The target is a bacterial MerR family transcriptional regulator: MAYYSIGDVAERCGINPVTLRAWQRRYGLLKPQRSEGGHRLFDEEDIQRIEEIKRWISNGVPVGKVKSITGNHQPGYGR

The starting binder is a nanobody, numbered sequentially along its chain, as is the target: QVQLVETGGGLVQAGGSLRLSCATSGFTFRFEILGWYRQAPGKERELVASIDSSGSTDYADSVKGRFTISRDNAKNTISLEMNSLKPDDTAVYYCNIGDGEEPDVENWGQGTQVTVSS

Here is the predicted structure of the unmutated complex.
């Protein structure tokens, strides 16, 4: 299973790491795992989740409403 | 590559108004949370206001009701309308990606000076 740092994810997804952290902290949209050092570790499902969030925002959904549409207990994006 | 350019500062008398503007480039603006910060001489930089991708805002208690942050996704800009200015609002004002907890420390612009005289 491959894990990516927040910096790798930010570069891949085109979202600043600060905003990714706010998506988790402020809006509850992400649940990455944590290393023993406390650093966020993202897997491919997390990356797919980020791309889904981008699609909702692009379609005019307020970022604060995305959680209520998708729920944080739906870990797989069609899996 | 991220660039943030603050304009609109100046000298204004207490009770007056100013509007700051932040031109941005080098990132996909519509997804990002952005904020205005300020730093008075000898003090730490502090968040003044933030605005998320949907336009939802948050304000420091010291400016609530007097300042209004806004964003323009077509121009990739954020603005800060400052009313009822006080001498304590004197500072260099900066915009940056973030909501105050973890600002992007690598991308600070030069800022714009706001000086409020009595």
């Amino acid at each position: 299973m491959a894990y990516y740092s927040i910096g790798d994810v930010a570069e891949r997804c085109g979202i600043n790491p600060v905003t990714l952290r706010a998506w988790q902290r402020r809006y509850g949209l992400l649940k990455p795992q944590r290393s023993e050092g406390g650093h966020r570790l993202f897997d491919e499902e997390d990356i797919q989740r980020i791309e889904e969030i981008k699609r909702w925002i692009s379609n005019g959904v307020p970022v604060g409403k995305v959680k209520s549409i998708t729920g944080n207990h739906q870990p797989g994006y069609g899996r | 590559q991220v660039q943030l350019v603050e304009t609109g500062g100046g000298l204004v008398q207490a009770g007056g108004s100013l509007r700051l503007s932040c031109a941005t480039s080098g990132f996909t603006f519509r997804f990002e949370i952005l904020g205005w910060y300020r730093q008075a001489p000898g003090k730490e930089r502090e968040l003044v206001a933030s605005i998320d991708s949907s336009g939802s805002t948050d304000y420091a208690d010291s400016v609530k009701g007097r300042f209004t942050i806004s964003r323009d996704n077509a121009k990739n800009t954020i603005s800060l309308e400052m009313n009822s200015l006080k001498p304590d609002d004197t500072a260099v004002y900066y915009c940056n990606i973030g909501d105050g907890e973890e600002p992007d420390v690598e991308n600070w612009g030069q800022g714009t000076q706001v000086t409020v005289s009595s």

Every structure and binding outcome here comes from prediction, and none has been measured.

The first trial evaluates S53R, E102P and P103T, which together hurt predicted binding badly. No reliable pose emerges. In the starting design, Glu102 in CDR3 forms a salt bridge with target Arg21, while Ser53 in CDR2 and Pro103 only graze the target. Proline cannot make that bridge and may distort the loop, though the replacements cannot be judged separately. The starting design remains the template, the best so far, on which each trial builds.

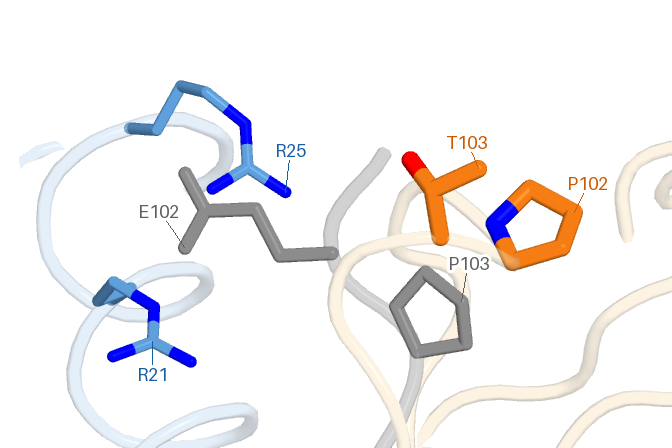
E102P and P103T are laid onto the earlier pose near target Arg21 and Arg25, with old side chains gray, new ones orange and target residues blue. Only one of the repeated predictions is pictured each time, with dashes for its possible hydrogen bonds; the text counts only contacts that most of the models share.

Modeling suggests that, with F31M, D52S, E101D and D104N, the binder loses much of its affinity. Its placement is again uncertain. In the template, Phe31 of CDR1 rests against target Ile15, Lys54 and Ile57. Binder Asp52 hydrogen-bonds to target Tyr27, Glu101 pairs with target Arg25, and Asp104 hydrogen-bonds to target Asn16. Even conservative replacements may be too much when they disturb all these contacts at once.

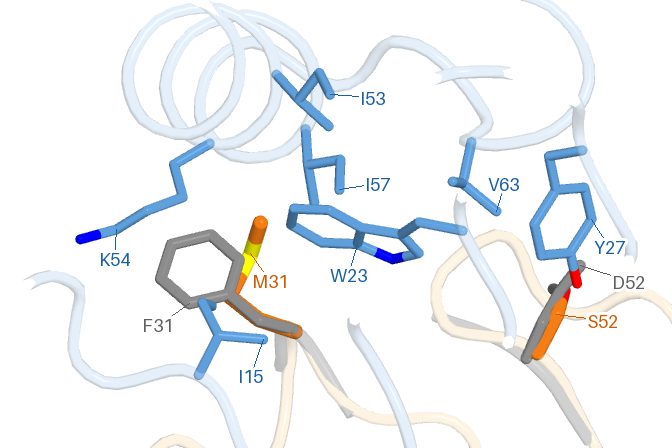
F31M and D52S are laid onto the earlier pose near target Ile15, Tyr27, Lys54, Ile57 and Val63.

Here P103T alone raises predicted binding. Threonine, like proline, only brushes target Val18, but its neighbors shift. Binder Ile97 and Glu102 now pack against Val18, and Glu102 adds a salt bridge to target Arg25, while binder Asp52 loses its packing on target Tyr27. Removing proline's backbone constraint probably lets CDR3 settle against this helix. This variant becomes the template.

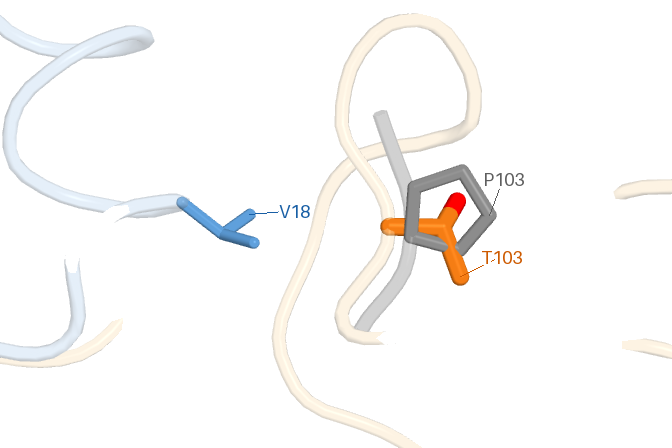
P103T is shown beside target Val18.

Next come R30E, D58S and D104E, and predicted binding worsens sharply. Binder Glu30 hydrogen-bonds to target Ser58, where arginine had packed. However, serine at binder position 58 gives up the salt bridge to target Arg26, and Glu104 leans on target Val18 instead of bonding to Asn16. The lost polar contacts plausibly outweigh the new one.

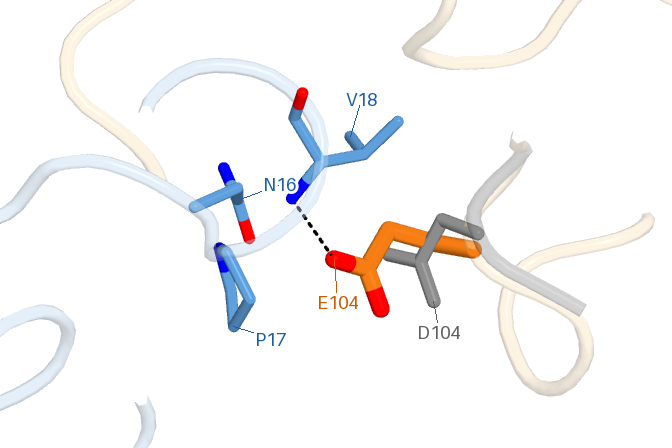
D104E is shown with target Asn16, Pro17 and Val18.

We evaluate T28D, I33P and G98S, which do great harm to predicted binding. The model cannot place this binder with confidence. Template Ile33 makes a backbone hydrogen bond to target Thr19, which proline, lacking an amide hydrogen, could disrupt. Binder Thr28 and Gly98 only skim target Gly14 and Val18, respectively, although a side chain at 98 might crowd the interface.

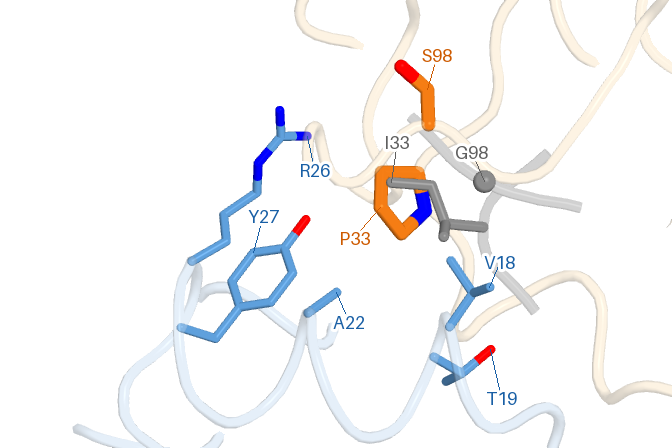
I33P and G98S are shown with target Val18, Thr19, Ala22, Arg26 and Tyr27.

With E32Q, E102D and D104Y, modeling suggests a large loss of affinity. Binder Gln32 keeps glutamate's hydrogen bonds to target Thr19 and the Asn16 backbone, but no longer packs on Asn16. The shorter Asp102 bridges to target Arg21 but not Arg25, and Tyr104 forfeits the bond to Asn16. Binder Ile33 also loses its bond to Thr19. Renewed packing between binder Asp52 and target Tyr27 apparently cannot compensate.

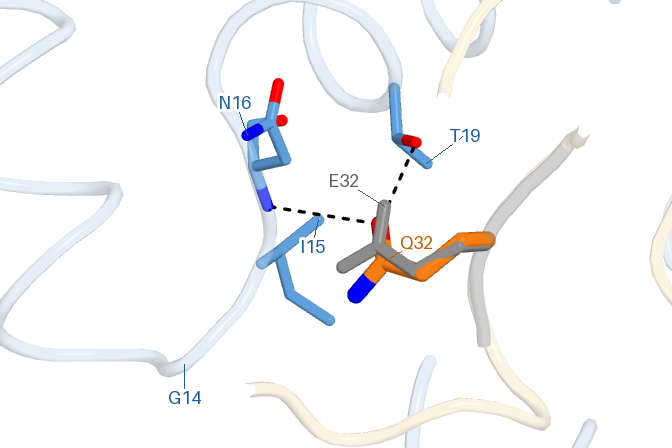
E32Q is shown with target Gly14, Ile15, Asn16 and Thr19.

In this trial R30I, I33L, E101F and E102D raise predicted binding. Binder Leu33 keeps the backbone bond to target Thr19 and adds packing on Arg26. Phe101 lies against target Arg25, as glutamate did, and an aromatic face suits arginine's flat, charged tip. Asp102 retains the bridge to target Arg21, though not Arg25, and binder Asp104 switches from Asn16 to Arg21. Ile30 has less contact with target Ser58 than arginine had. No single replacement can take the credit, and all four enter the template.

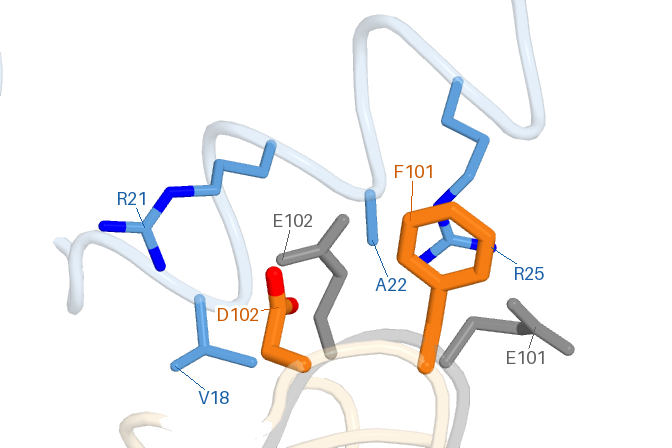
E102D and E101F are shown with target Val18, Arg21, Ala22 and Arg25.

For F31Y, E32W, L33W and F101E, the consequence is much worse predicted binding. No dependable pose is found. Three consecutive CDR1 residues grow, possibly crowding the target around Ile15 and Thr19, and tryptophan is unlikely to reproduce the hydrogen bonds of binder Glu32. The ring against target Arg25 goes too.

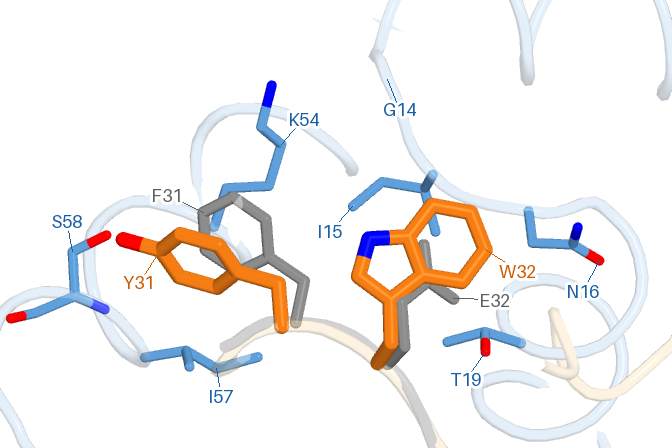
F31Y and E32W are laid onto the earlier pose near target Ile15, Asn16, Thr19, Lys54 and Ile57.

Evaluating I30R, L33I and F101P, we find that they hurt predicted binding severely. Binder Arg30 packs against and hydrogen-bonds to target Ser58, but Ile33 loses leucine's packing on target Arg26, Pro101 leaves target Arg25, and binder Asp104 loses its bridge to Arg21. Contacts along the target's arginine-rich helix seem to matter more than those at Ser58.

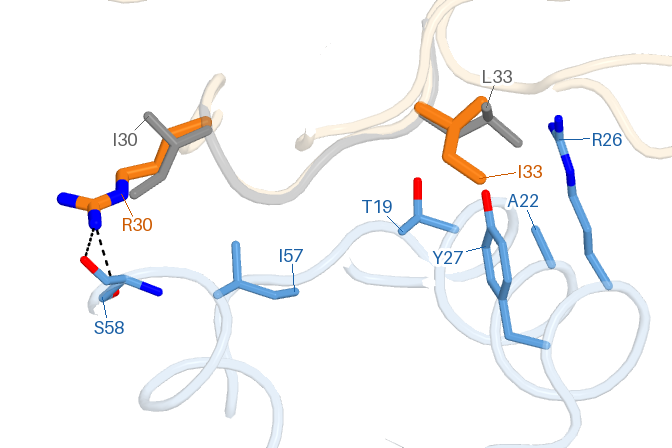
L33I and I30R are shown with target Thr19, Arg26, Ile57 and Ser58.

Modeling suggests that E32V, L33W, S50Y and S53Q cost the binder much of its affinity. The pose is unresolved, so we can only reason from the template. Valine cannot make the side-chain hydrogen bonds of binder Glu32. The other replacements add bulk, at 33 and 50 near target Arg26 and at 53 near target Ile57 and Val63, where room may be short.

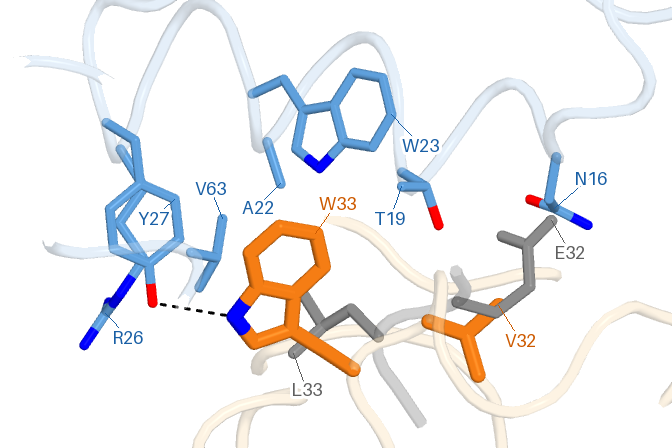
L33W and E32V are shown with target Asn16, Thr19, Trp23, Arg26 and Tyr27.

Here L33I, S54N, G98F and D104A lower predicted binding steeply. Again there is no trustworthy pose. Phenylalanine puts a large ring where binder Gly98 sat beside target Val18, and alanine removes the charge that paired with target Arg21. The packing of binder Leu33 on target Arg26, and of binder Ser54 on target Pro62, may suffer as well.

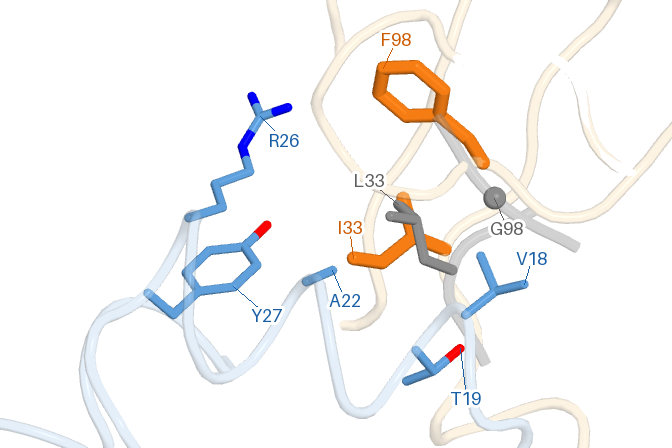
L33I and G98F are shown with target Val18, Thr19, Ala22, Arg26 and Tyr27.

We turn to L33K, D58S, F101V and D104N, and predicted binding becomes far worse. Binder Lys33 puts a positive charge beside target Arg26, just as D58S removes that arginine's acidic partner. Val101 loses the packing on target Arg25, and neutral Asn104 loses the bridge to Arg21. Binder Asp99 also lets go of Arg25, and smaller packing contacts shift. Together these changes probably spoil the charge match with a strongly positive surface.

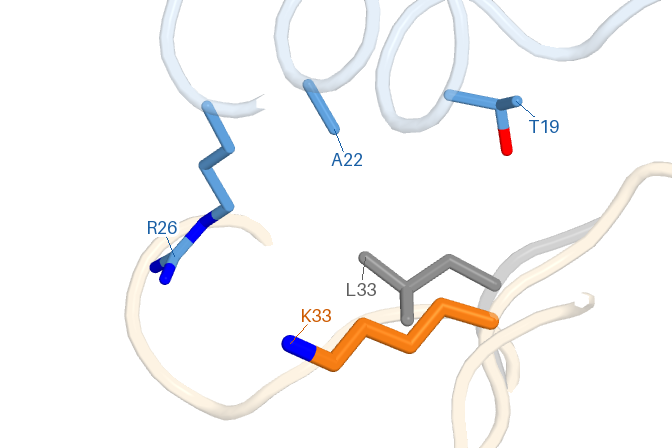
L33K is shown with target Thr19, Ala22 and Arg26.

The next evaluation covers L33F, S54G, I97L and D102S, which hurt predicted binding greatly. Binder Phe33 trades packing on target Arg26 for Ala22, Trp23, Tyr27 and Val63. Leu97 keeps isoleucine's contacts with target Asn16 and Val18, and binder Glu32 gains a bond to Asn16. But Gly54 nearly loses target Pro62, and Ser102 cannot bridge to Arg21. Those losses may explain the result, or the ring may fit poorly despite its wider reach.

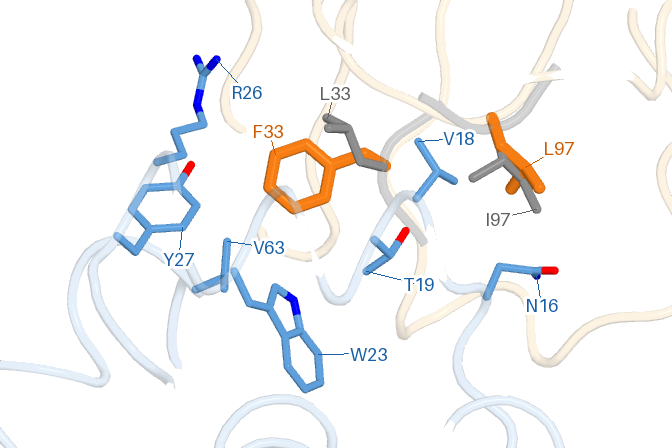
L33F and I97L are shown with target Asn16, Val18, Trp23, Tyr27 and Val63.

Upon S54D, G98V and D99E, the modeled affinity falls a long way. The binder has no convincing placement. Template Asp99 bridges to both target Arg25 and Arg26, and the longer glutamate may miss that geometry. Valine could crowd target Val18, and aspartate at binder position 54 brings charge next to nonpolar target Pro62.

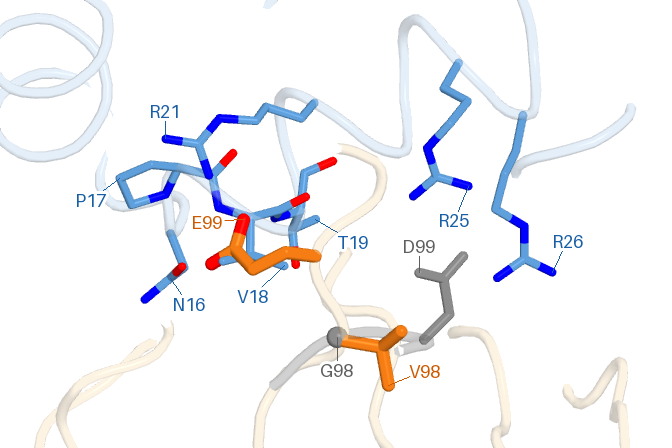
D99E and G98V are laid onto the earlier pose near target Val18, Arg21, Arg25 and Arg26.

Here D52Q, by itself, lowers predicted binding markedly. Glutamine packs against target Tyr27 but loses aspartate's hydrogen bond to it and the contact with target Val63. Binder Leu33 also slips off target Arg26, while binder Asp102 gains packing on Arg21. This site appears to need a short, charged hydrogen-bond acceptor.

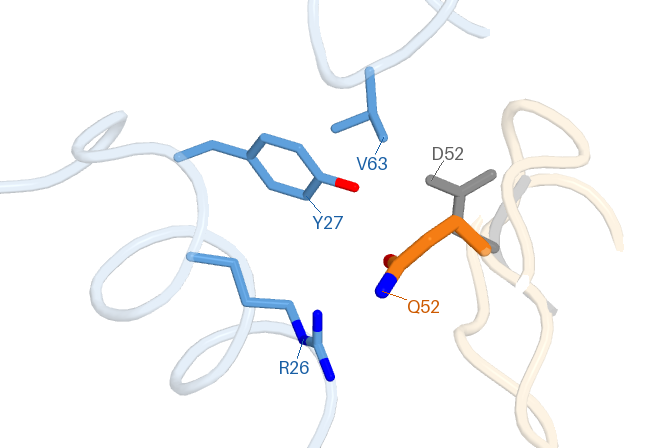
D52Q is shown with target Arg26, Tyr27 and Val63.

Now consider I30L alone, with which predicted binding worsens. Both side chains merely brush target Ile57 and Ser58, so the contacts do not explain the difference. The template keeps isoleucine.

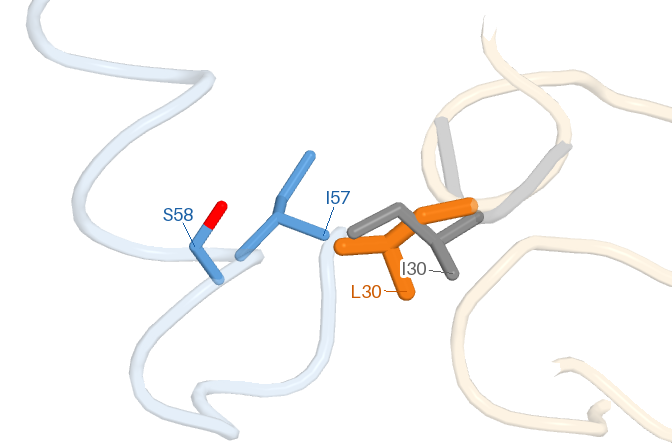
I30L is shown with target Ile57 and Ser58.

We evaluate T28D, L34F and F101Y, which help predicted binding. Binder Tyr101 keeps a ring against target Arg25. Asp28, like threonine, only grazes target Gly14, and position 34 has no lasting target contact before or after. Nearby, binder Leu33 exchanges its backbone bond to target Thr19 for packing on Thr19 and Ala22. A small repositioning of CDR1 could be responsible, but the replacements are not tested separately. All three join the template.

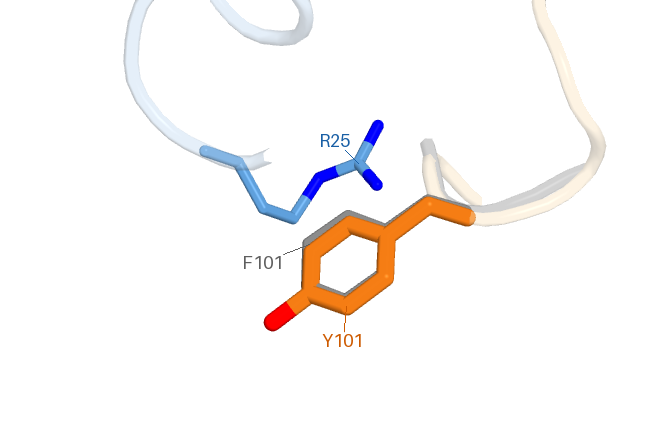
F101Y is shown beside target Arg25.

Modeling suggests that, with I30L, S53A and D58F, the binder loses affinity. Leu30 now packs against target Ser58, and Ala53 still skims target Ile57 but no longer Val63. Binder Phe58 gives up the salt bridge to target Arg26 without finding another partner. That loss may contribute, though I30L was already unfavorable alone.

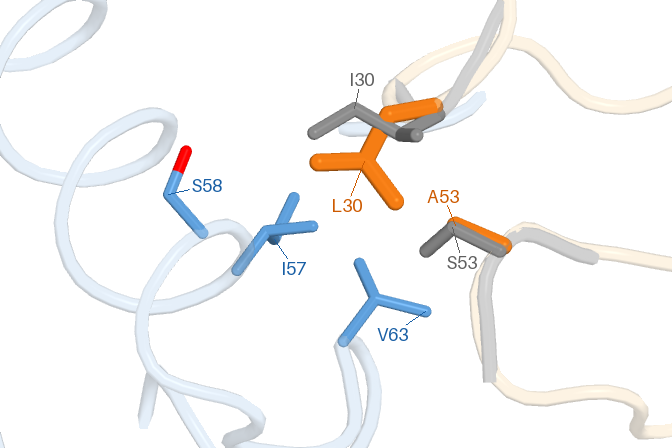
I30L and S53A are shown with target Ile57, Ser58 and Val63.

The best design overall carries T28D, R30I, I33L, L34F, E101Y, E102D and P103T. It is predicted to bind far better than the start, with a confidently modeled interface.

Its sequence is: QVQLVETGGGLVQAGGSLRLSCATSGFDFIFELFGWYRQAPGKERELVASIDSSGSTDYADSVKGRFTISRDNAKNTISLEMNSLKPDDTAVYYCNIGDGYDTDVENWGQGTQVTVSS

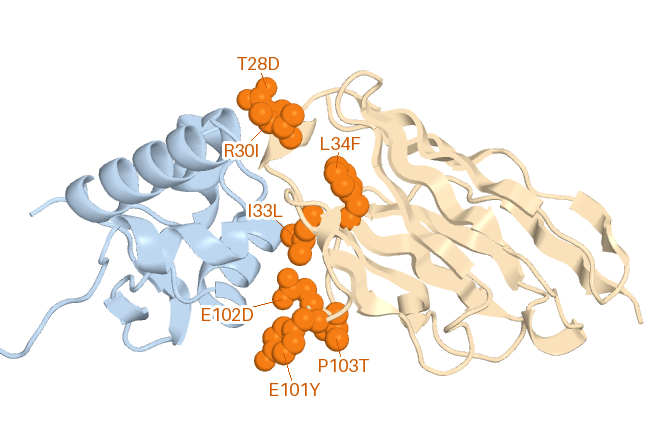
The final complex shows the target in pale blue, the binder in pale orange and side chains that differ from the start as orange spheres.

So what does this target want? The predictions favor acidic side chains facing its arginines: binder Asp102 for Arg21, Asp99 for Arg25 and Arg26, and Asp58 for Arg26, with an aromatic ring at binder position 101 against Arg25. They favor polar anchors, with binder Asp52 bonding to target Tyr27 and binder Glu32 to target Asn16 and Thr19. Packing comes from binder Phe31 on target Ile15, Lys54 and Ile57, Leu33 on target Thr19, Ala22 and Arg26, Ile97 on target Asn16 and Val18, and Ser54 on target Pro62.

Single replacements give the firmest predictions, favoring threonine over proline at binder position 103, aspartate over glutamine at 52, and isoleucine over leucine at 30. More tentatively, because these changes came in groups, the predictions argue against enlarging binder Gly98, replacing Asp58 or Asp104, and putting proline, a large ring or a positive charge at position 33.